# Nanobody mutations against a CENP-V/GFA domain-containing protein

Target, a CENP-V/GFA domain-containing protein: MIKQVGDTQIREKHLASCHCGAVVLELYLPNGIVNPRRCNCSMCRRRGAIAASVPLAGLKILKGQDALRQYQFNTCTAKHFFCGNCGIYTHHQRRSNPAEFGYNLGCLEGVDPFLLGEIPVCDGVNHPSDHKATPTN

Starting nanobody, numbered sequentially along its chain: QVQLVESGGGLVQAGDSLRLSCAASGRTSILFEMGWFRQAPGKERERVASIFGFNGITDYADSVKGRFTISRDNAKRTLYLQMNTLKPEDTAVYYCAAQDYYLETYWGQGTQVTVSS

In silico complex, binder last:
């Protein structure tokens, strides 16, 4: 878990937003940034985001519910949300852990992703079943 | 902490212009959004204009669009509201407000604007 990035302290309540400001989230982060990760699956390699985890109750949409759009693919197991105005991925609902959202760490206000150091890569390419895809982060 | 101090209010005639200033001090680097609100006697406080710190995008209440302009000078840590073509219904106490990355909201003490006909 990460409680400071550069000069930015991670506090229990923290704002996240898309680029245009149409979508604004409140994140409850009592343990700071938890499970920061990258993924090499086809979705994640294209959007390039570093994700982190938060319990479902720890993410509240303050603004822009009507601007959010949803994307699903393959078995429709993960729901990926992005701002319909500026296109920025904000968060996703995980099927593999339905008690959590992943959120785009680049949307966390005051946090520079280039200051995060080494971030583990989850393997979304070598799935155990060629006939079924398990959602990746 | 962030402290906000408004200035520039006063008594003007309808049709006149006035510029409000809001000096911000303290930990201003953590501000997400700043804005101007106003409250007329007996009415609810309403948002007038806002500006995001990180992208500079502005938004305006319908009642002031085309007449008011919000702007900022980051070097001086100052937020402005240029009010043109003032009307008696613009009479209110104007408040500077800011919200930081941690959902804390800061308010100034307000400055009176009175527009006589």
């Amino acid at each position: 878990m990460i409680k400071q990035v550069g000069d930015t302290q991670i506090r229990e309540k923290h704002l996240a937003s898309c680029h245009c400001g149409a979508v604004v989230l409140e994140l409850y982060l009592p343990n700071g940034i938890v499970n920061p990760r990258r993924c090499n699956c086809s979705m994640c390699r294209r959007r390039g985001a570093i994700a982190a985890s938060v319990p479902l109750a720890g993410l509240k949409i303050l603004k822009g519910q009507d601007a959010l759009r949803q994307y699903q693919f393959n078995t429709c197991t993960a729901k990926h949300f992005f701002c319909g105005n500026c296109g920025i991925y904000t968060h996703h609902q995980r099927r593999s852990n339905p008690a959590e959202f992943g959120y785009n760490l680049g949307c966390l206000e005051g946090v520079d992703p280039f200051l995060l150091g080494e971030i583990p890569v989850c393997d979304g390419v070598n799935h155990p079943s060629d006939h079924k895809a398990t959602p990746t982060n | 902490q962030v402290q906000l101090v408004e200035s520039g209010g006063g008594l003007v005639q309808a049709g006149d212009s006035l510029r409000l200033s809001c000096a911000a001090s303290g930990r201003t680097s953590i501000l997400f959004e700043m804005g101007w609100f106003r409250q007329a006697p007996g009415k609810e406080r309403e948002r007038v204009a806002s500006i995001f710190g990180f992208n500079g995008i502005t938004d305006y209440a319908d009642s002031v669009k085309g007449r008011f302009t919000i702007s900022r000078d980051n070097a001086k840590r100052t937020l402005y509201l240029q009010m043109n073509t003032l009307k008696p219904e613009d009479t209110a106490v104007y408040y500077c407000a800011a919200q930081d990355y941690y959902l804390e909201t800061y308010w100034g003490q307000g400055t009176q604007v009175t527009v006589s006909s």

All structures and outcomes here are computed predictions rather than measurements.

## Mutant 1

Q: In the starting binder, the first baseline, CDR2's Phe54 rests on target His19. CDR3's Tyr102 touches target Arg11 and His14 and hydrogen-bonds to the Gln9 backbone. How does Phe54 to Glu with Tyr102 to Trp fare?

A: It ranks lower and is dropped. Trp102 keeps those contacts and adds a hydrogen bond to target His14, but Glu54 finds no stable partner and binder Phe32 leaves target Val24. The lost packing may outweigh the gain.

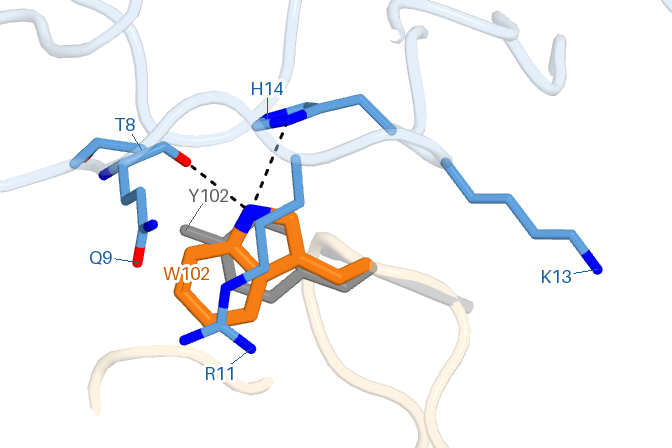
Tyr102 to Trp near target Gln9, Arg11 and His14, with the old side chain gray, the new orange and the target blue. Dashes in these pictures mark polar contacts in a single prediction; some don't hold up in repeat predictions, and the text doesn't count them.

## Mutant 2

Q: Binder Ile57 in CDR2 touches target Cys20, and Gln99 in CDR3 touches target Leu15. What do Ile57 to Phe and Gln99 to Leu do?

A: The pair ranks higher and becomes the baseline. Both positions keep their partners. A broader ring and a less polar side chain may bury them better, though neither mutation is tested alone.

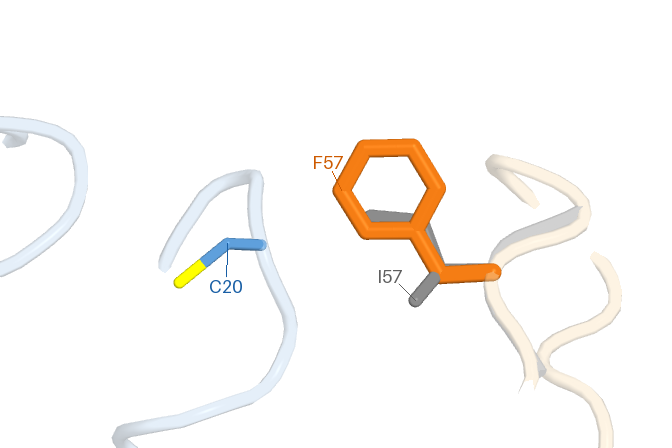
Ile57 to Phe beside target Cys20.

## Mutant 3

Q: In CDR2, Phe52 lies against target Gly21, and Asn55 hydrogen-bonds to the target's His19 backbone. What follows from Phe52 to Arg and Asn55 to Gly?

A: The mutant comes out behind, so the baseline stays. Arg52 only grazes the target, Gly55 makes no lasting contact, and binder Phe57 replaces Phe54 against target His19. In this version of the loop, the pair seems to loosen the fit.

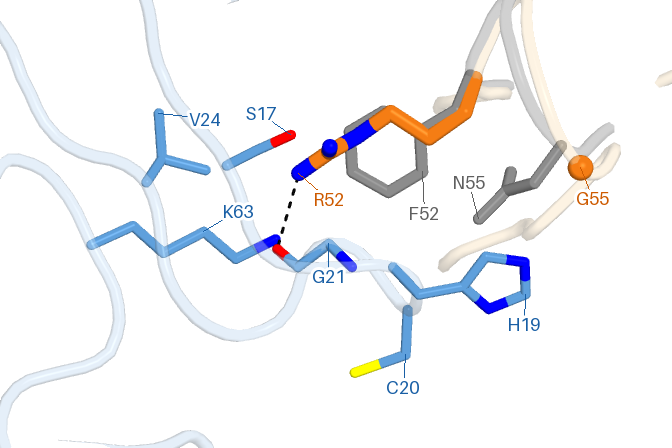
Phe52 to Arg and Asn55 to Gly near target Ser17, His19, Gly21 and Val24.

## Mutant 4

Q: CDR3's Tyr101 shares a backbone hydrogen bond with target Leu15 and covers target Glu109 and Gly110. How does Tyr101 to Ile compare?

A: It ranks about level, and Tyr stays. Ile101 loses only the Gly110 contact, suggesting that the ring contributes little.

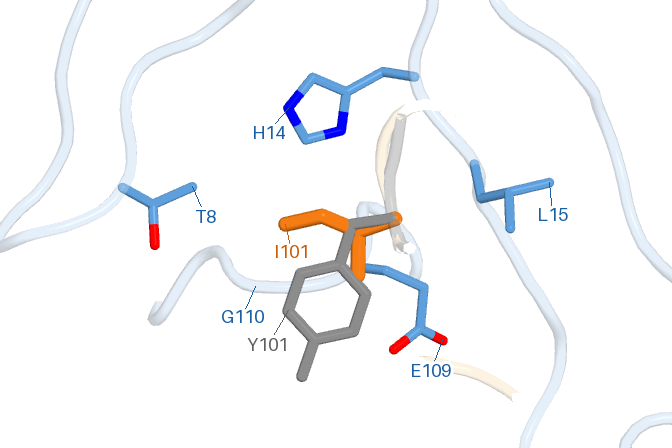
Tyr101 to Ile near target Leu15, Glu109 and Gly110.

## Mutant 5

Q: Binder Tyr101 and Tyr102 bond to the target backbone at Leu15 and Gln9, respectively. What about Tyr101 to Leu with Tyr102 to Arg?

A: This ranks far worse and is discarded. No reliable placement emerges, so contacts cannot explain it. Since position 101 tolerates Ile, suspicion falls on the flexible, charged Arg102.

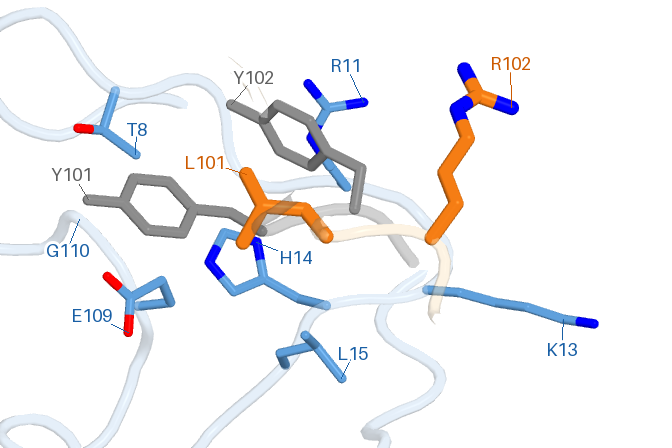
Tyr101 to Leu and Tyr102 to Arg with target Arg11, His14, Leu15 and Glu109.

## Mutant 6

Q: Binder Tyr102 meets target Gln9, Arg11 and His14, while its neighbour Leu103 nestles among target Lys13, His14, Leu15 and Glu26. Where do Tyr102 to Gly and Leu103 to Val rank?

A: Far below the baseline, which stands. Val103 keeps the same partners, but Gly102 merely brushes the target and the binder shifts. Removing the ring and its hydrogen bond is the likelier cause.

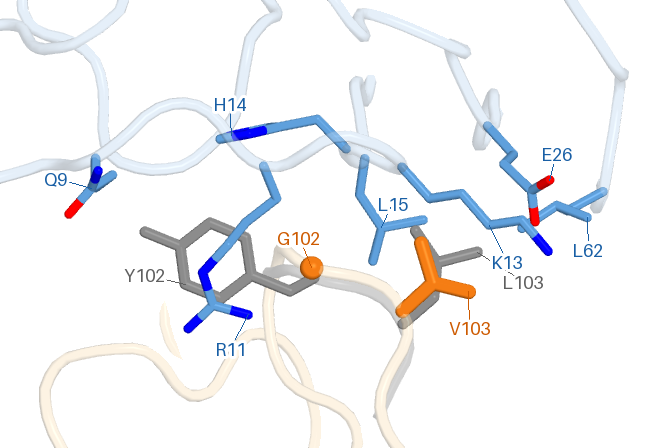
Tyr102 to Gly and Leu103 to Val near target Arg11, Lys13, His14 and Glu26.

## Mutant 7

Q: Binder Tyr101 touches target Leu15, Glu109 and Gly110, and Tyr102 bonds to target Gln9. What happens with Tyr101 to Leu and Tyr102 to Phe?

A: The pair comes out far behind and is dropped. Leu101 makes the same contacts as the tolerated Ile. Phe102 still touches target Arg11 and His14 but, lacking a hydroxyl, loses the Gln9 bond. Position 102 therefore probably needs a hydrogen-bond donor on its ring.

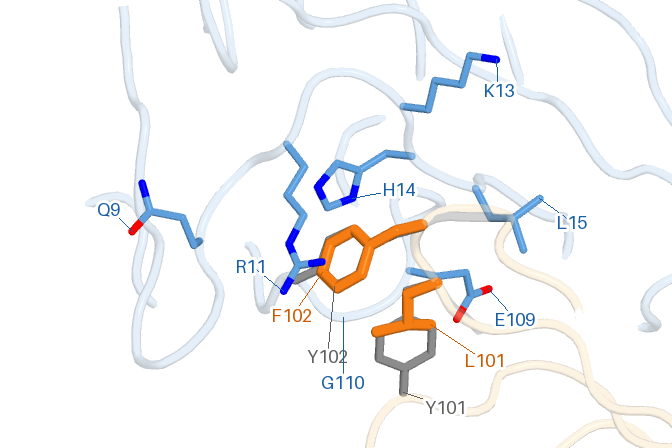
Tyr101 to Leu and Tyr102 to Phe near target Gln9, Arg11, His14 and Glu109.

## Mutant 8

Q: CDR1's Arg27 sits near the similarly positive target Arg11, and binder Leu99 touches target Leu15. How do Arg27 to Gly and Leu99 to Thr fare?

A: They rank far lower, and neither is kept. The prediction gives no dependable complex to inspect. Small, polar Thr may cover Leu15 poorly, or Gly may slacken CDR1.

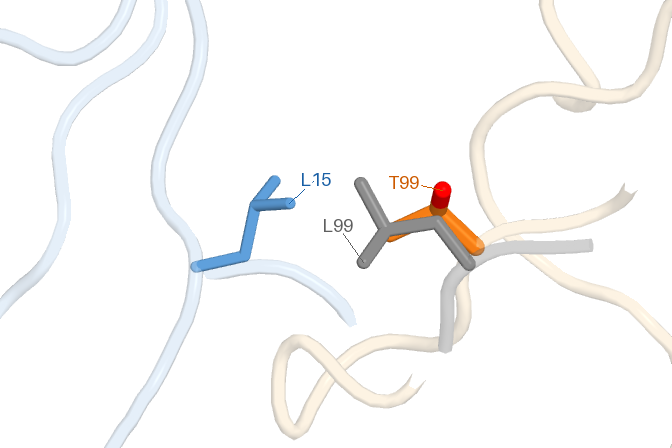
Leu99 to Thr beside target Leu15.

## Mutant 9

Q: Binder Phe52 and Phe54 rest on target Gly21 and His19, respectively. What comes of Phe52 to Arg with Phe54 to Pro?

A: This comes out ahead and becomes the baseline. Arg52 hydrogen-bonds to the target's Gly21 backbone and touches its Val24 and Lys63. Binder Glu33 gains a salt bridge to Lys63, perhaps offsetting the arginine's like charge. Pro54 keeps the His19 contact, while binder Asn55 trades its hydrogen bond for packing against target His19 and Cys20. Given mutant 3, proline may shape the loop so that Arg52 can engage.

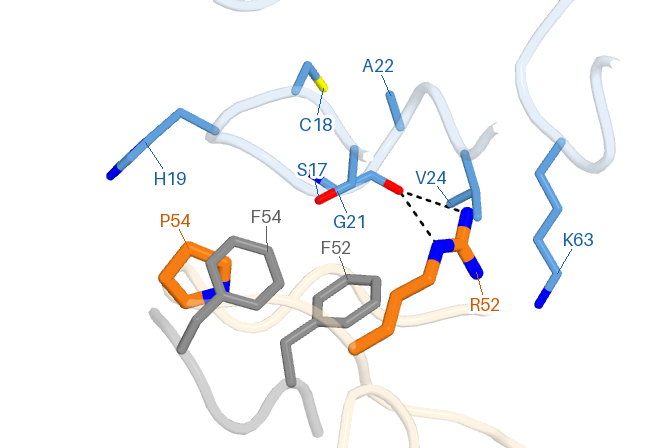
Phe52 to Arg and Phe54 to Pro near target His19, Gly21, Val24 and Lys63.

## Mutant 10

Q: Binder Arg52 bonds to target Gly21, while CDR3's Asp100 skims target Leu15. What do Arg52 to Gln and Asp100 to Ile do?

A: The mutant ranks far worse, leaving the baseline unchanged. Its placement is too uncertain to reveal why, though Gln may lack the reach of Arg.

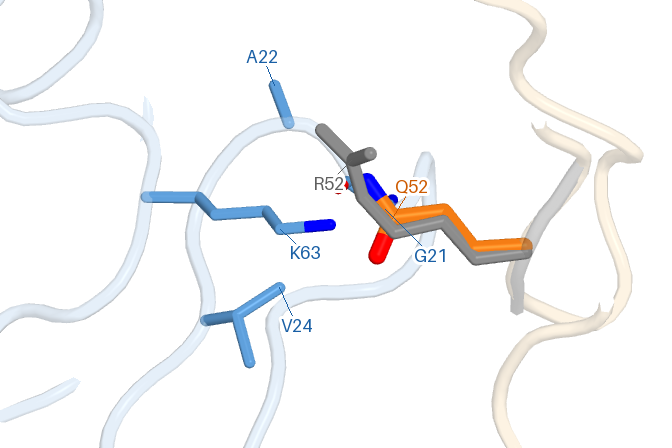
Arg52 to Gln, overlaid on the earlier design's pose, near target Gly21, Ala22, Val24 and Lys63.

## Mutant 11

Q: CDR1's Glu33 pairs with target Lys63, and binder Leu103 contacts target Lys13, His14, Leu15 and Glu26. How do Glu33 to Gln and Leu103 to Tyr compare?

A: They fall far behind and are dropped. Neutral Gln33 loses the salt bridge, and bulky Tyr103 gives up target Lys13 and His14 while reaching Leu62. Either loss could be responsible.

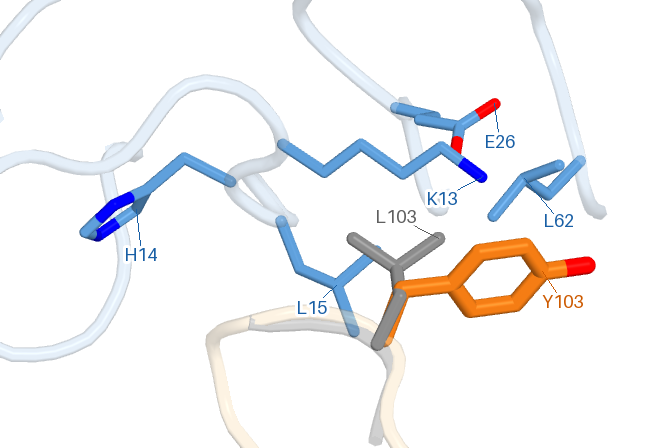
Leu103 to Tyr among target Lys13, His14, Leu15, Glu26 and Leu62.

## Mutant 12

Q: Binder Glu33 bridges to target Lys63, and Phe57 now spans target Cys20, Gly21 and Ala22. What about Glu33 to Ser with Phe57 to Ile?

A: It ranks lower, and the baseline holds. Ser33 has no steady partner and Ile57 leaves Cys20, so lost charge pairing and reduced packing may both contribute.

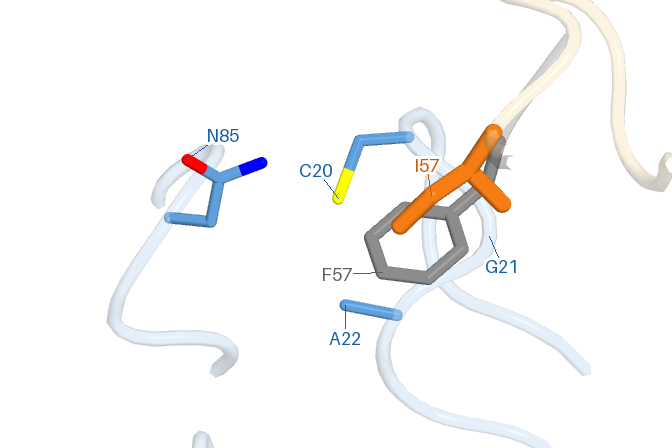
Phe57 to Ile near target Cys20, Gly21 and Ala22.

## Mutant 13

Q: Binder Arg52 engages target Gly21, Val24 and Lys63. What does Arg52 to Tyr do alone?

A: The ranking is far worse, so Arg stays. Tyr52 touches only Gly21, without the hydrogen bond, and binder Asn55 and Phe57 lose packing. With Pro54 present, arginine's long, hydrogen-bonding side chain appears to seat the loop.

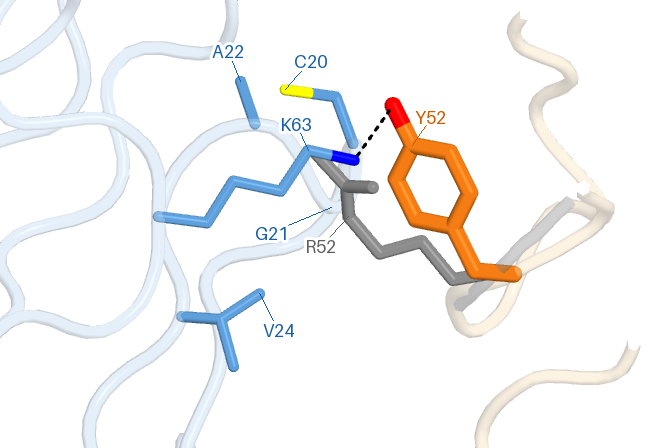
Arg52 to Tyr near target Gly21, Val24 and Lys63.

## Mutant 14

Q: Binder Asn55 lies against target His19 and Cys20. How does Asn55 to Gly fare alone?

A: It ranks higher and is carried forward. Gly55 and binder Phe57 form backbone-to-backbone hydrogen bonds with His19 and Cys20, respectively, and binder Arg52 settles against target Gly21. Glycine's flexibility probably lets the backbones meet. Mutant 3 differs only in having Phe54, so the Arg52 and Gly55 combination appears to depend on Pro54.

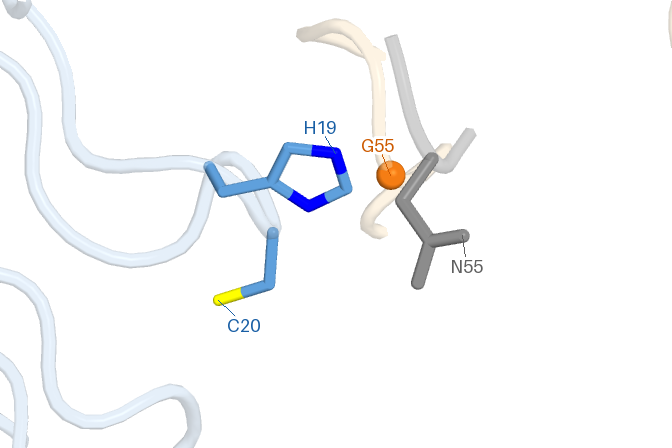
Asn55 to Gly beside target His19 and Cys20.

## Mutant 15

Q: Binder Arg27 now grazes target Asp7, while Glu33 pairs with target Lys63. What follows from Arg27 to Ser and Glu33 to Asp?

A: The pair comes out behind and is not kept. Ser27 has no stable contact, and Asp33 scarcely reaches Lys63. The salt bridge seems to need length as well as charge.

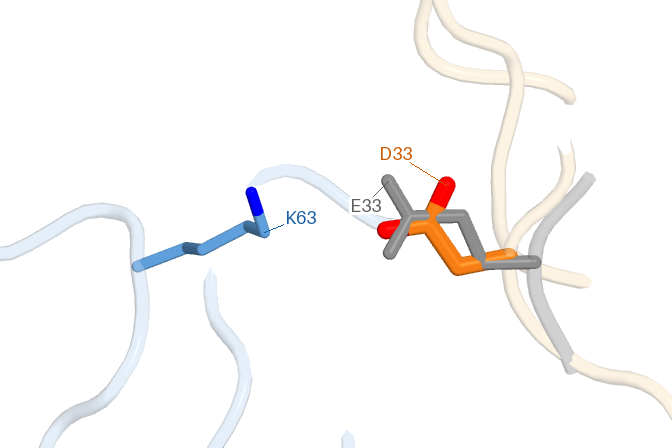
Glu33 to Asp beside target Lys63.

## Mutant 16

Q: CDR2's Gly53 lightly touches target His19 and Gly21. Where does Gly53 to Pro rank?

A: Far lower, so Gly stays. Pro53 also makes little contact, and binder Phe57 loses its packing against target Cys20. Proline may forbid a backbone shape that the loop needs here.

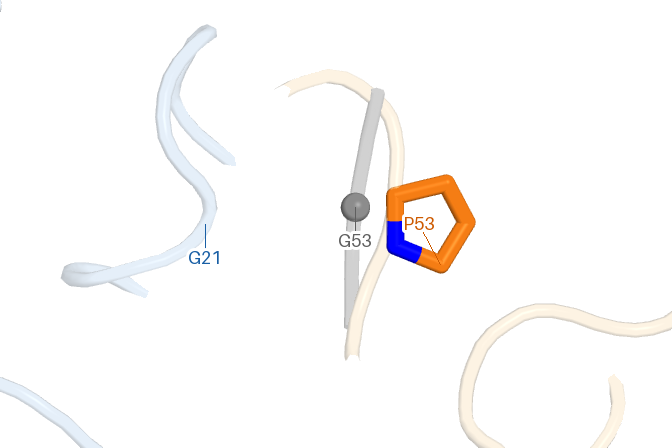
Gly53 to Pro beside target Gly21.

## What this target wants

The best design is mutant 14, which carries Phe52 to Arg, Phe54 to Pro, Asn55 to Gly, Ile57 to Phe and Gln99 to Leu. It ranks far above the start, with a confidently predicted interface.

Final sequence: QVQLVESGGGLVQAGDSLRLSCAASGRTSILFEMGWFRQAPGKERERVASIRGPGGFTDYADSVKGRFTISRDNAKRTLYLQMNTLKPEDTAVYYCAALDYYLETYWGQGTQVTVSS

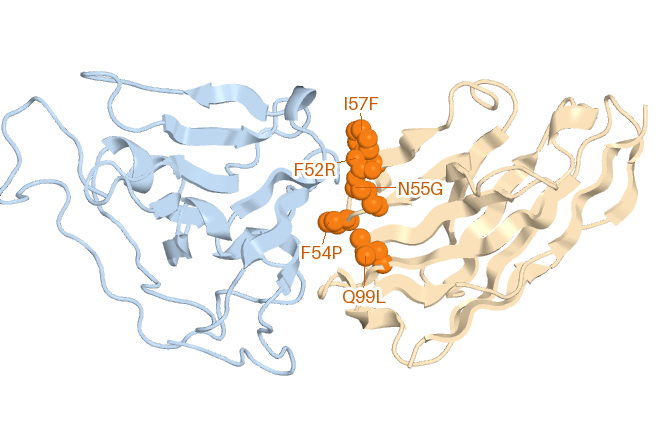
The final complex, with the target pale blue, the binder pale orange and side chains that differ from the start as orange spheres.

Against the target loop from His19 to Ala22, the predictions favor a CDR2 that hydrogen-bonds to exposed backbone. That means a long donor, Arg, at 52, Gly-Pro-Gly at 53 to 55, and an aromatic ring at 57. These residues are best judged together.

In CDR3, they favor Leu at 99 and 103 around target Leu15, a backbone bond from 101, where Tyr or Ile serves, and Tyr at 102 reaching target Gln9. In CDR1, the model keeps Phe32 against target Leu15 and Val24 and favors a Glu at 33, long enough to pair with target Lys63.

The predictions argue against Tyr at 52 and Pro at 53. On the less certain evidence of paired mutations, they also disfavor removing the ring or its donor at 102, shortening or neutralizing Glu33, and placing Glu at 54, Thr at 99 or Tyr at 103.